Side-chain replacements in a minibinder against a fibronectin type-III domain protein

The starting design was a helical minibinder of 68 residues with no reliably predicted position on its target, a fibronectin type-III domain-containing protein from Gongylonema pulchrum. All structures and binding outcomes described here were computed, not measured.

Target sequence, possibly a single domain of the protein: MAKNPYDVPKKTDKPEVVDWDKDHVDLEWKAPDDGGSPIEEYVVEMKDKHGNCCTQNIVFEFQVPGSETSARVGNLKEGEEYQFRIIAKNKAGYGEPSNPSDHVIAKPRHCEICF

Starting binder sequence: PPPSPEEVQSFLMDLHHAPGVSDELKQLINRIMLAAPPEERRAYMRIFKPIIAEGARRAAEAARRRSQ

The predicted pose of the binder on its target:
Amino acid sequence: MAKNPYDVPKKTDKPEVVDWDKDHVDLEWKAPDDGGSPIEEYVVEMKDKHGNCCTQNIVFEFQVPGSETSARVGNLKEGEEYQFRIIAKNKAGYGEPSNPSDHVIAKPRHCEICF
Amino acid sequence: PPPSPEEVQSFLMDLHHAPGVSDELKQLINRIMLAAPPEERRAYMRIFKPIIAEGARRAAEAARRRSQ
Repeated sequence: MAKNPYDVPKKTDKPEVVDWDKDHVDLEWKAPDDGGSPIEEYVVEMKDKHGNCCTQNIVFEFQVPGSETSARVGNLKEGEEYQFRIIAKNKAGYGEPSNPSDHVIAKPRHCEICF
Repeated sequence: PPPSPEEVQSFLMDLHHAPGVSDELKQLINRIMLAAPPEERRAYMRIFKPIIAEGARRAAEAARRRSQ
């Protein structure tokens, strides 16, 4: 009887790391099922590992327009390890966070002898 | 006008790297920035930047004094 025209977006698939360099990481993901209302934004959750022993990852969050399914996370510290999750939002709220991406180290990509 | 998404990201990365700022304070500032209406974000950045800079300045000064 009551209509429920939309829900929060479905869980986004884990983002893929499609490019990297010493100071940035490029991510791409598939737009999830929007739950019946257009996605307004994505939140990109970033975790890193500092060189500090026993320090848990610090979670930082960034917003990406809902019309986009890619992001460049810049201003990274060379040599640091990062991991990302995606959370889609429509007017009903936030969907379930994606599984985390693979870990990525901010390091030069174009150097064939960089191990 | 509200700061661009790129300006906000740069600020949050500067915060993330800031010495002399506790992890708890970093997380609180990040949460405030994302929850704030876009038109308020520049004002928050203006408030938080000196606090972050003072923490970094004090950490560097303390390290120099210990070395002497």

Each trial made one or two replacements in the current lead, meaning the best design up to that point, and was judged against it. The starting design was the first to serve in that role.

Trial 1. S10H exchanged a small serine in the binder's first helix, with no assignable partners, for a histidine. Introducing it left the predicted affinity for the target about the same. The binder's position remained uncertain, so the imidazole ring apparently supplied no anchor, and the starting design stayed the current lead.

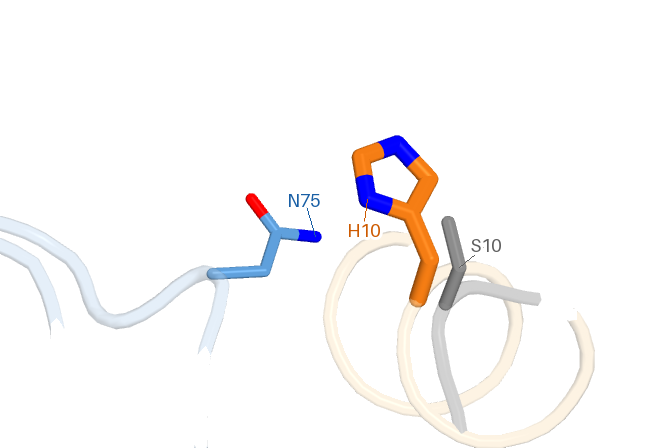
Binder replacement S10H, with the old side chain in gray, the new one in orange and target residue N75 in blue. Here and below, any dashes link polar atoms that lie close in one sampled model; some don't hold up in repeat predictions, and the text doesn't count them.

Trial 2. Q9L put a hydrophobic leucine in place of a polar first-helix glutamine whose contacts were unknown. The variant showed essentially unchanged binding in the prediction. It too lacked a settled position, which suggested that added hydrophobicity here was not enough to seat the binder. It was not kept.

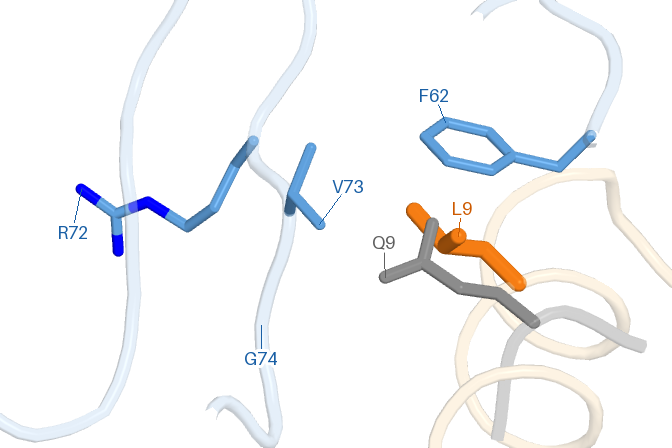
Binder replacement Q9L, shown with target residues F62, R72, V73 and G74.

Trial 3. L12G and L15Y altered two first-helix leucines, neither with defined partners, removing one side chain and enlarging the other. Together they impaired predicted binding and were discarded. No dependable interface emerged to explain this. Glycine may have destabilized the helix, but its effect could not be separated from that of the tyrosine.

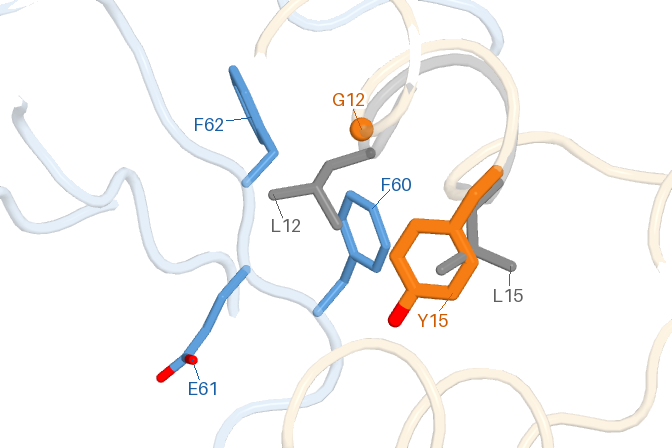
Binder replacements L12G and L15Y with target residues F60, E61 and F62, the old binder being overlaid on the new pose.

Trial 4. L12W placed the largest aromatic side chain at binder position 12, where the leucine had no established contacts. The expected effect on affinity was detrimental. Placement on the target was still unresolved, so a poor fit of the bulky indole was only a conjecture. The leucine was retained.

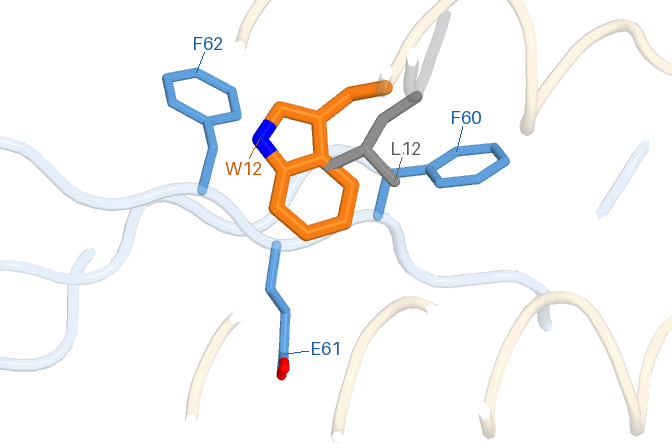
Binder replacement L12W, shown with target residues F60, E61 and F62.

Trial 5. D23N removed a negative charge from the binder's second helix while preserving the shape of the aspartate, whose partners were undefined. It made computed binding no different to speak of. The complex remained ill defined, implying that this charge was not the sole obstacle to docking, and the replacement was dropped.

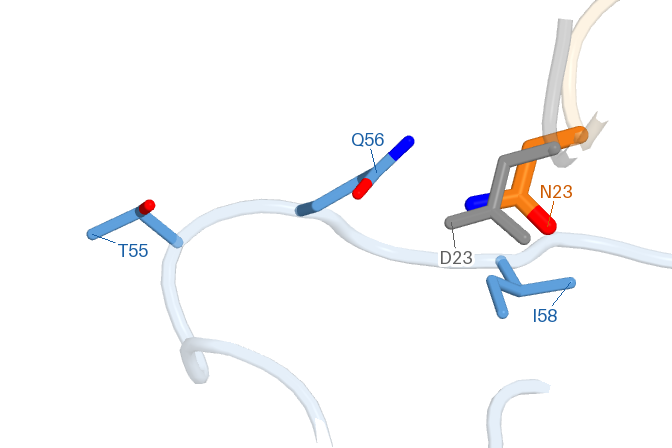
Binder replacement D23N, shown with target residues T55, Q56 and I58.

Trial 6. L12Y and H17N brought a phenol ring and a small amide into the first helix, at positions with no known contacts. Introducing the pair left the modelled affinity roughly where it had been. Without a trustworthy complex, two neutral replacements could not be told from two that cancelled. The starting design remained the current lead.

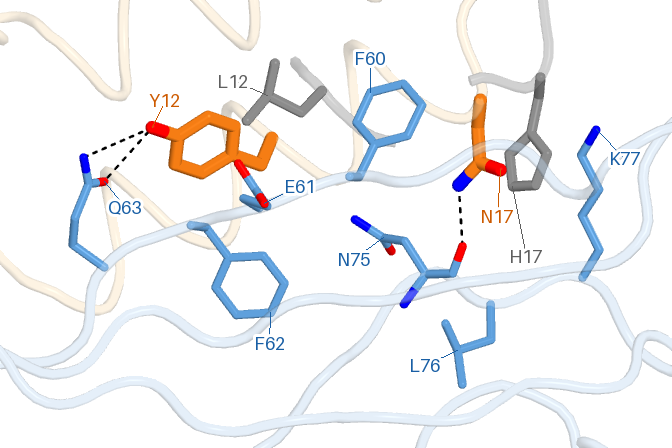
Binder replacements L12Y and H17N, shown with target residues F60 to Q63 and N75 to K77.

Trial 7. Q9F and M13N made one first-helix position aromatic and another, a turn away, polar. Neither original residue had been located on the target. The variant showed reduced predicted binding and was set aside. It offered no reliable contacts, and either the added ring or the loss of methionine's nonpolar surface could have been responsible.

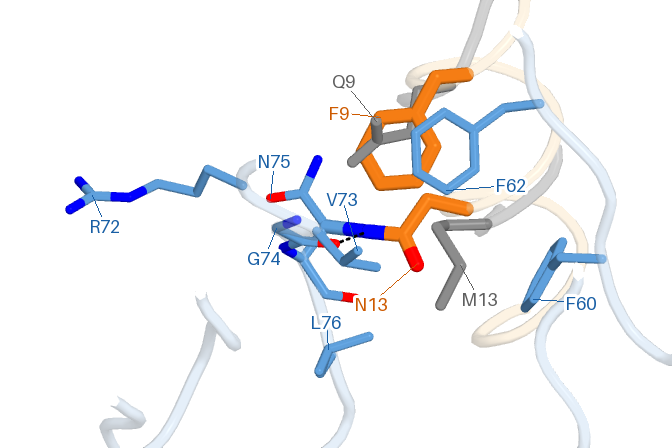
Binder replacements Q9F and M13N, shown with target residues F60, F62 and R72 to L76.

Trial 8. L34T replaced a second-helix leucine, again without assigned partners, with the smaller and more polar threonine. It did not appreciably move predicted binding and was not adopted. Since neither design had a definite position, the result said little about what this residue might do in a formed interface.

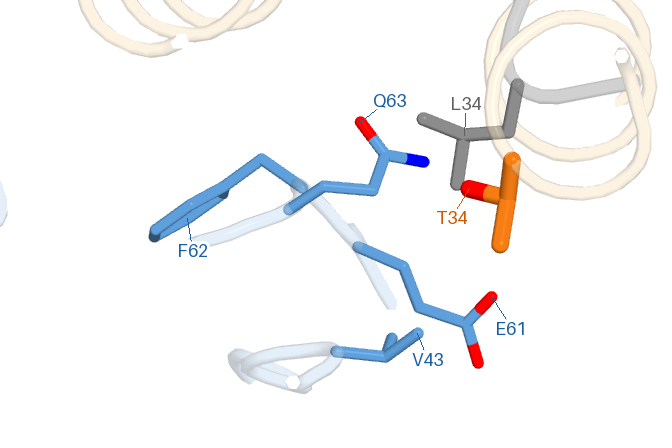
Binder replacement L34T, shown with target residues V43, E61, F62 and Q63.

Trial 9. H16Y exchanged a first-helix histidine of undetermined contacts for a tyrosine. The expected effect on affinity was strongly beneficial, and the variant became the current lead. The binder now took a defined position, with Y16 lying against the target's M46, D48, I58, F60, K77 and Y82 and hydrogen bonding to D48 and Y82. Tyrosine probably suited this mixed site because its ring could cover nonpolar surface while its hydroxyl reached polar groups beyond the span of a histidine.

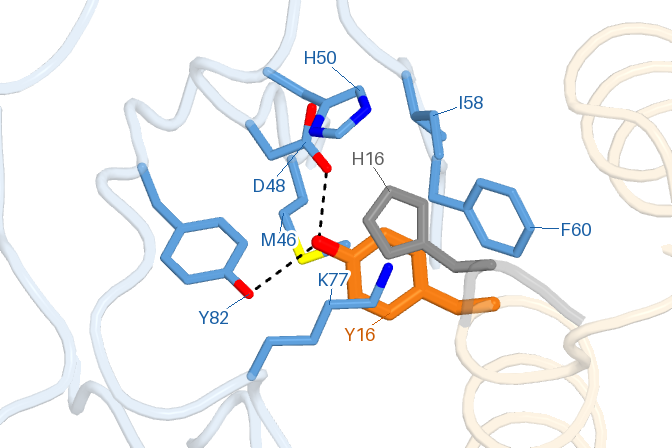
Binder replacement H16Y, shown with target residues M46, D48, H50, I58, F60, K77 and Y82.

Trial 10. L12M substituted a flexible, unbranched methionine for the binder leucine that now rested on the target's F60 and F62. It made predicted binding weaker and was rejected. M12 touched only F62 of that pair, and the binder's neighboring M13 lost its contacts with target residues M46 and L76. A branched side chain may have been better shaped to hold the helix against the target's F60.

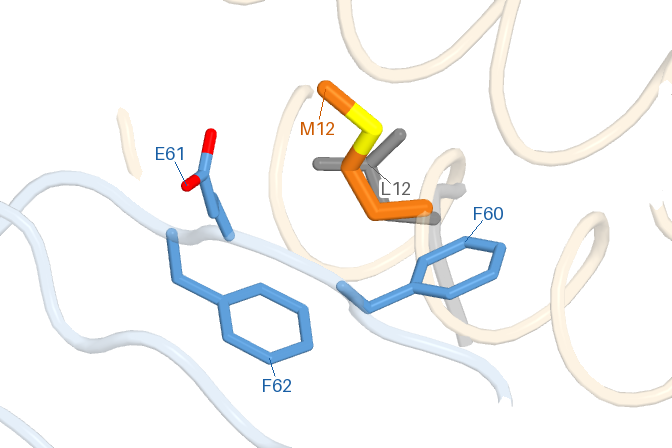
Binder replacement L12M, shown with target residues F60, E61 and F62.

Trial 11. L12I and H17N were made together in the first helix. L12 had lain against the target's F60 and F62, while H17 had touched target K77 and hydrogen bonded to the backbone of N75. Introducing both increased the predicted affinity, and they joined H16Y in the current lead. I12 contacted target F60, N17 preserved both of the histidine's interactions, and the backbone of binder L34 gained a hydrogen bond to target Q63. Some packing disappeared, between binder M13 and target F62 and L76, and between binder Y16 and target I58. A small reseating of the binder may have accounted for the gain, but neither replacement could be credited alone.

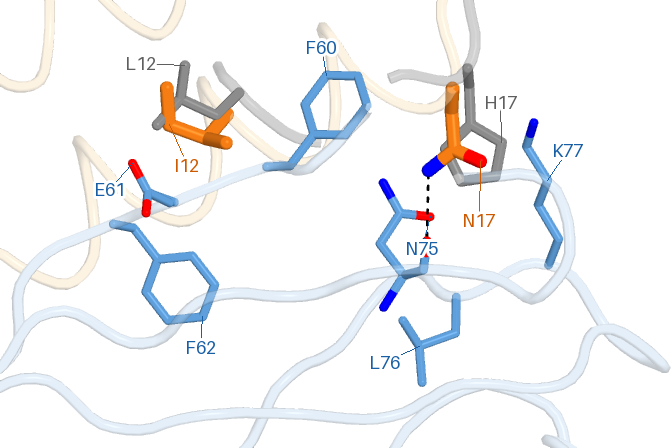
Binder replacements L12I and H17N, shown with target residues F60 to F62 and N75 to K77.

Trial 12. Q27I changed a second-helix glutamine that had lain against the target's I58 and hydrogen bonded to the backbone of V59. The variant showed reduced binding in the model and was not carried forward. Isoleucine only grazed target I58 and F60, and a new hydrogen bond from binder R41 to target Q63 did not make up the difference. Despite its hydrophobic neighbors, this position seemed to need the reach and polar tip of glutamine.

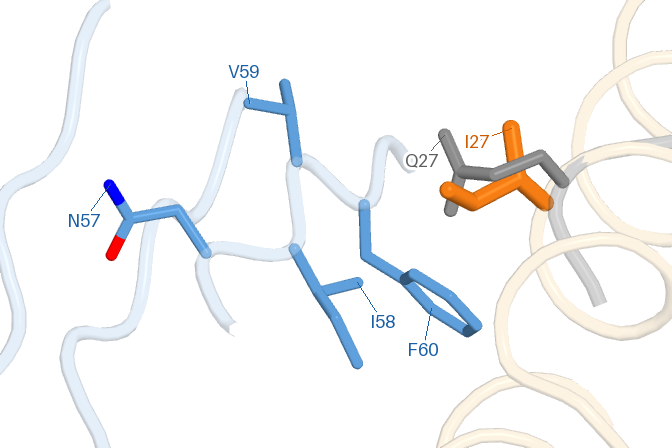
Binder replacement Q27I, shown with target residues N57, I58, V59 and F60.

Trial 13. Q9W replaced the first-helix glutamine that, in the current lead, touched the target's F62 and hydrogen bonded to the backbone of R72. It severely impaired predicted binding, and the glutamine was kept. The binder could no longer be placed with any certainty. The indole probably could not reproduce the amide's backbone bond and may also have been too large for the space.

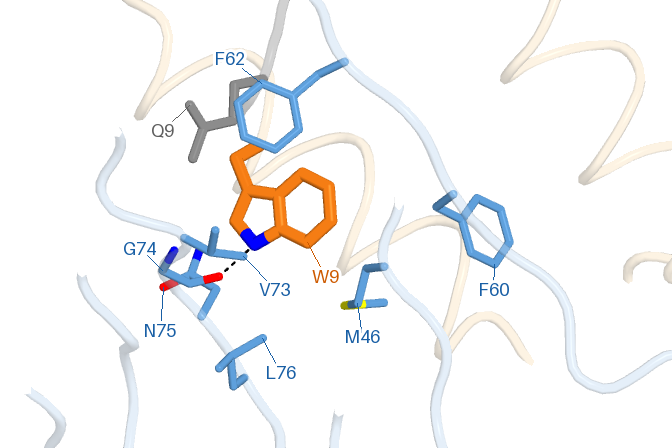
Binder replacement Q9W, shown with target residues M46, F60, F62 and V73 to L76.

Trial 14. Q9D and L34I altered the first and second helices together. Q9 had engaged the target's F62 and R72 backbone, while L34 had covered target E61, F62 and Q63 and bonded to Q63 through its own backbone. The expected effect on affinity was strongly detrimental, and neither replacement was retained. I34 kept the leucine's contacts, whereas D9 stayed on target F62 but lost the bond to R72. Binder M13 gained contacts with target F62, G74 and L76, to no net benefit. The short, charged aspartate was the likelier cause, since it cannot donate a hydrogen bond as glutamine does, though a cost from isoleucine was not excluded.

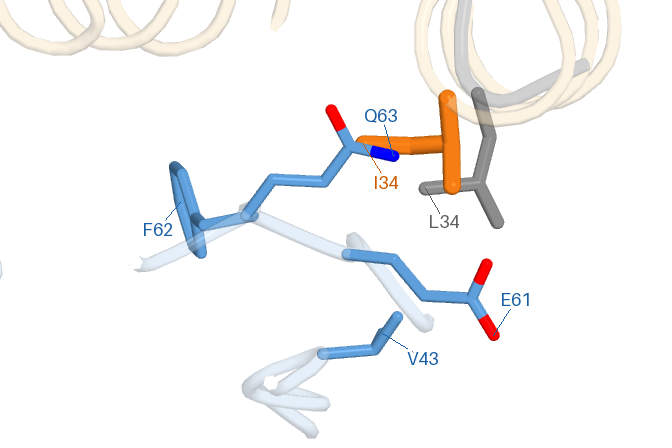
Binder replacement L34I, shown with target residues V43, E61, F62 and Q63.

Trial 15. P5Y put a tyrosine near the beginning of the first helix, where proline had touched only the target's P65. It made predicted binding stronger and was added to the current lead. Y5 extended across target Q63, V64 and P65 and hydrogen bonded to E41, so the gain plausibly came from a broader footprint with a polar attachment at its edge. R41, in the binder's third helix, also gained a bond to target Q63, although the same bond had accompanied a poorer result in trial 12.

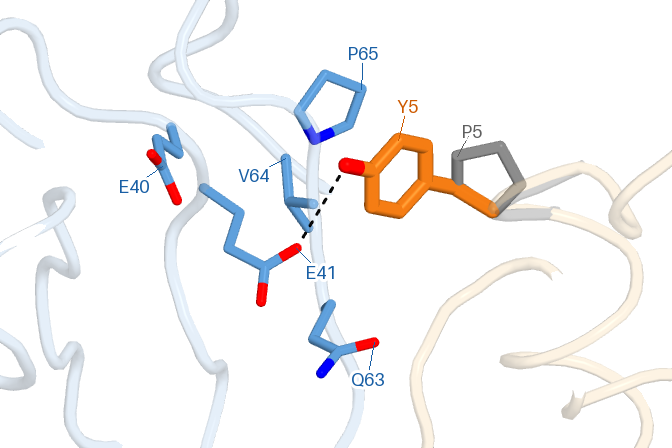
Binder replacement P5Y, shown with target residues E40, E41, Q63, V64 and P65.

Trial 16. N30I replaced a second-helix asparagine that had hydrogen bonded to the backbone of the target's E61. Introducing it greatly decreased the computed affinity, so the current lead stood. I30 found nonpolar contact with target F60, but the bond to E61 was gone, as were those from binder Q27 to target V59 and from binder R41 to target Q63. The asparagine had probably helped to keep the binder in register along this target strand.

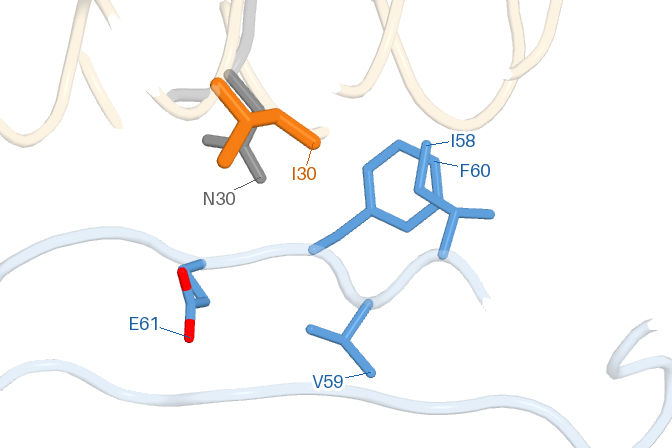
Binder replacement N30I, shown with target residues I58, V59, F60 and E61.

Trial 17. K26D shortened a second-helix side chain and reversed its charge, at a position where lysine had leaned on the target's F60. The variant showed sharply reduced predicted binding and was discarded. It had no dependable position from which to read new contacts. Lysine's long hydrocarbon stem may have provided cover for the aromatic ring that aspartate could not, and the negative charge may have added a penalty.

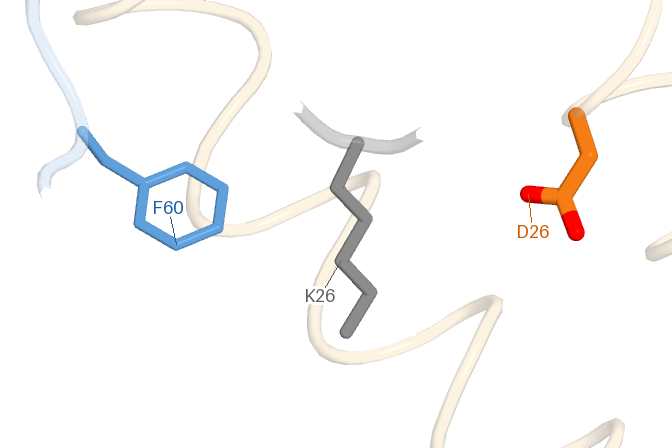
Binder replacement K26D with target residue F60, the variant being overlaid on the earlier design's pose.

The best design overall was that of trial 15, which carried P5Y, L12I, H16Y and H17N. It was predicted to bind far better than the starting design, and its interface was modelled with confidence.

Final binder sequence: PPPSYEEVQSFIMDLYNAPGVSDELKQLINRIMLAAPPEERRAYMRIFKPIIAEGARRAAEAARRRSQ

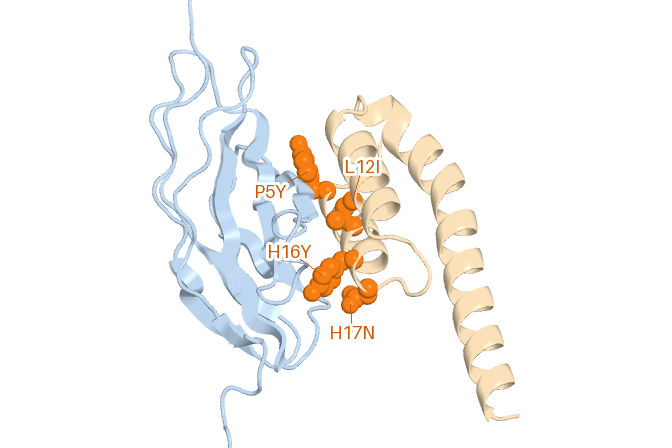
The whole final complex, with the target in pale blue, the binder in pale orange and the side chains that differ from the start as orange spheres.

The predictions favored a binder that laid two helices over the target's F60 and F62 and secured them with hydrogen bonds. Tyrosine at binder position 16 was the decisive addition, joining ring packing to bonds with target D48 and Y82, and a second tyrosine at position 5 extended the interface to target E41. Nonpolar contact with the two phenylalanines came from the binder's I12, L15, L34 and the stem of K26, with M13 nearby on target M46. Binder position 12 did best with a branched aliphatic side chain, although isoleucine was tested only alongside N17, which bonded to the backbone of target N75.

The predictions also favored amides at binder positions 9, 27 and 30, where they bonded to the target backbone at R72, V59 and E61, respectively. Once the binder was seated, every trial that altered one of them lowered predicted affinity. The choices to avoid were therefore hydrophobic side chains in place of those amides, methionine or tryptophan at position 12, and aspartate at position 26 and probably at position 9.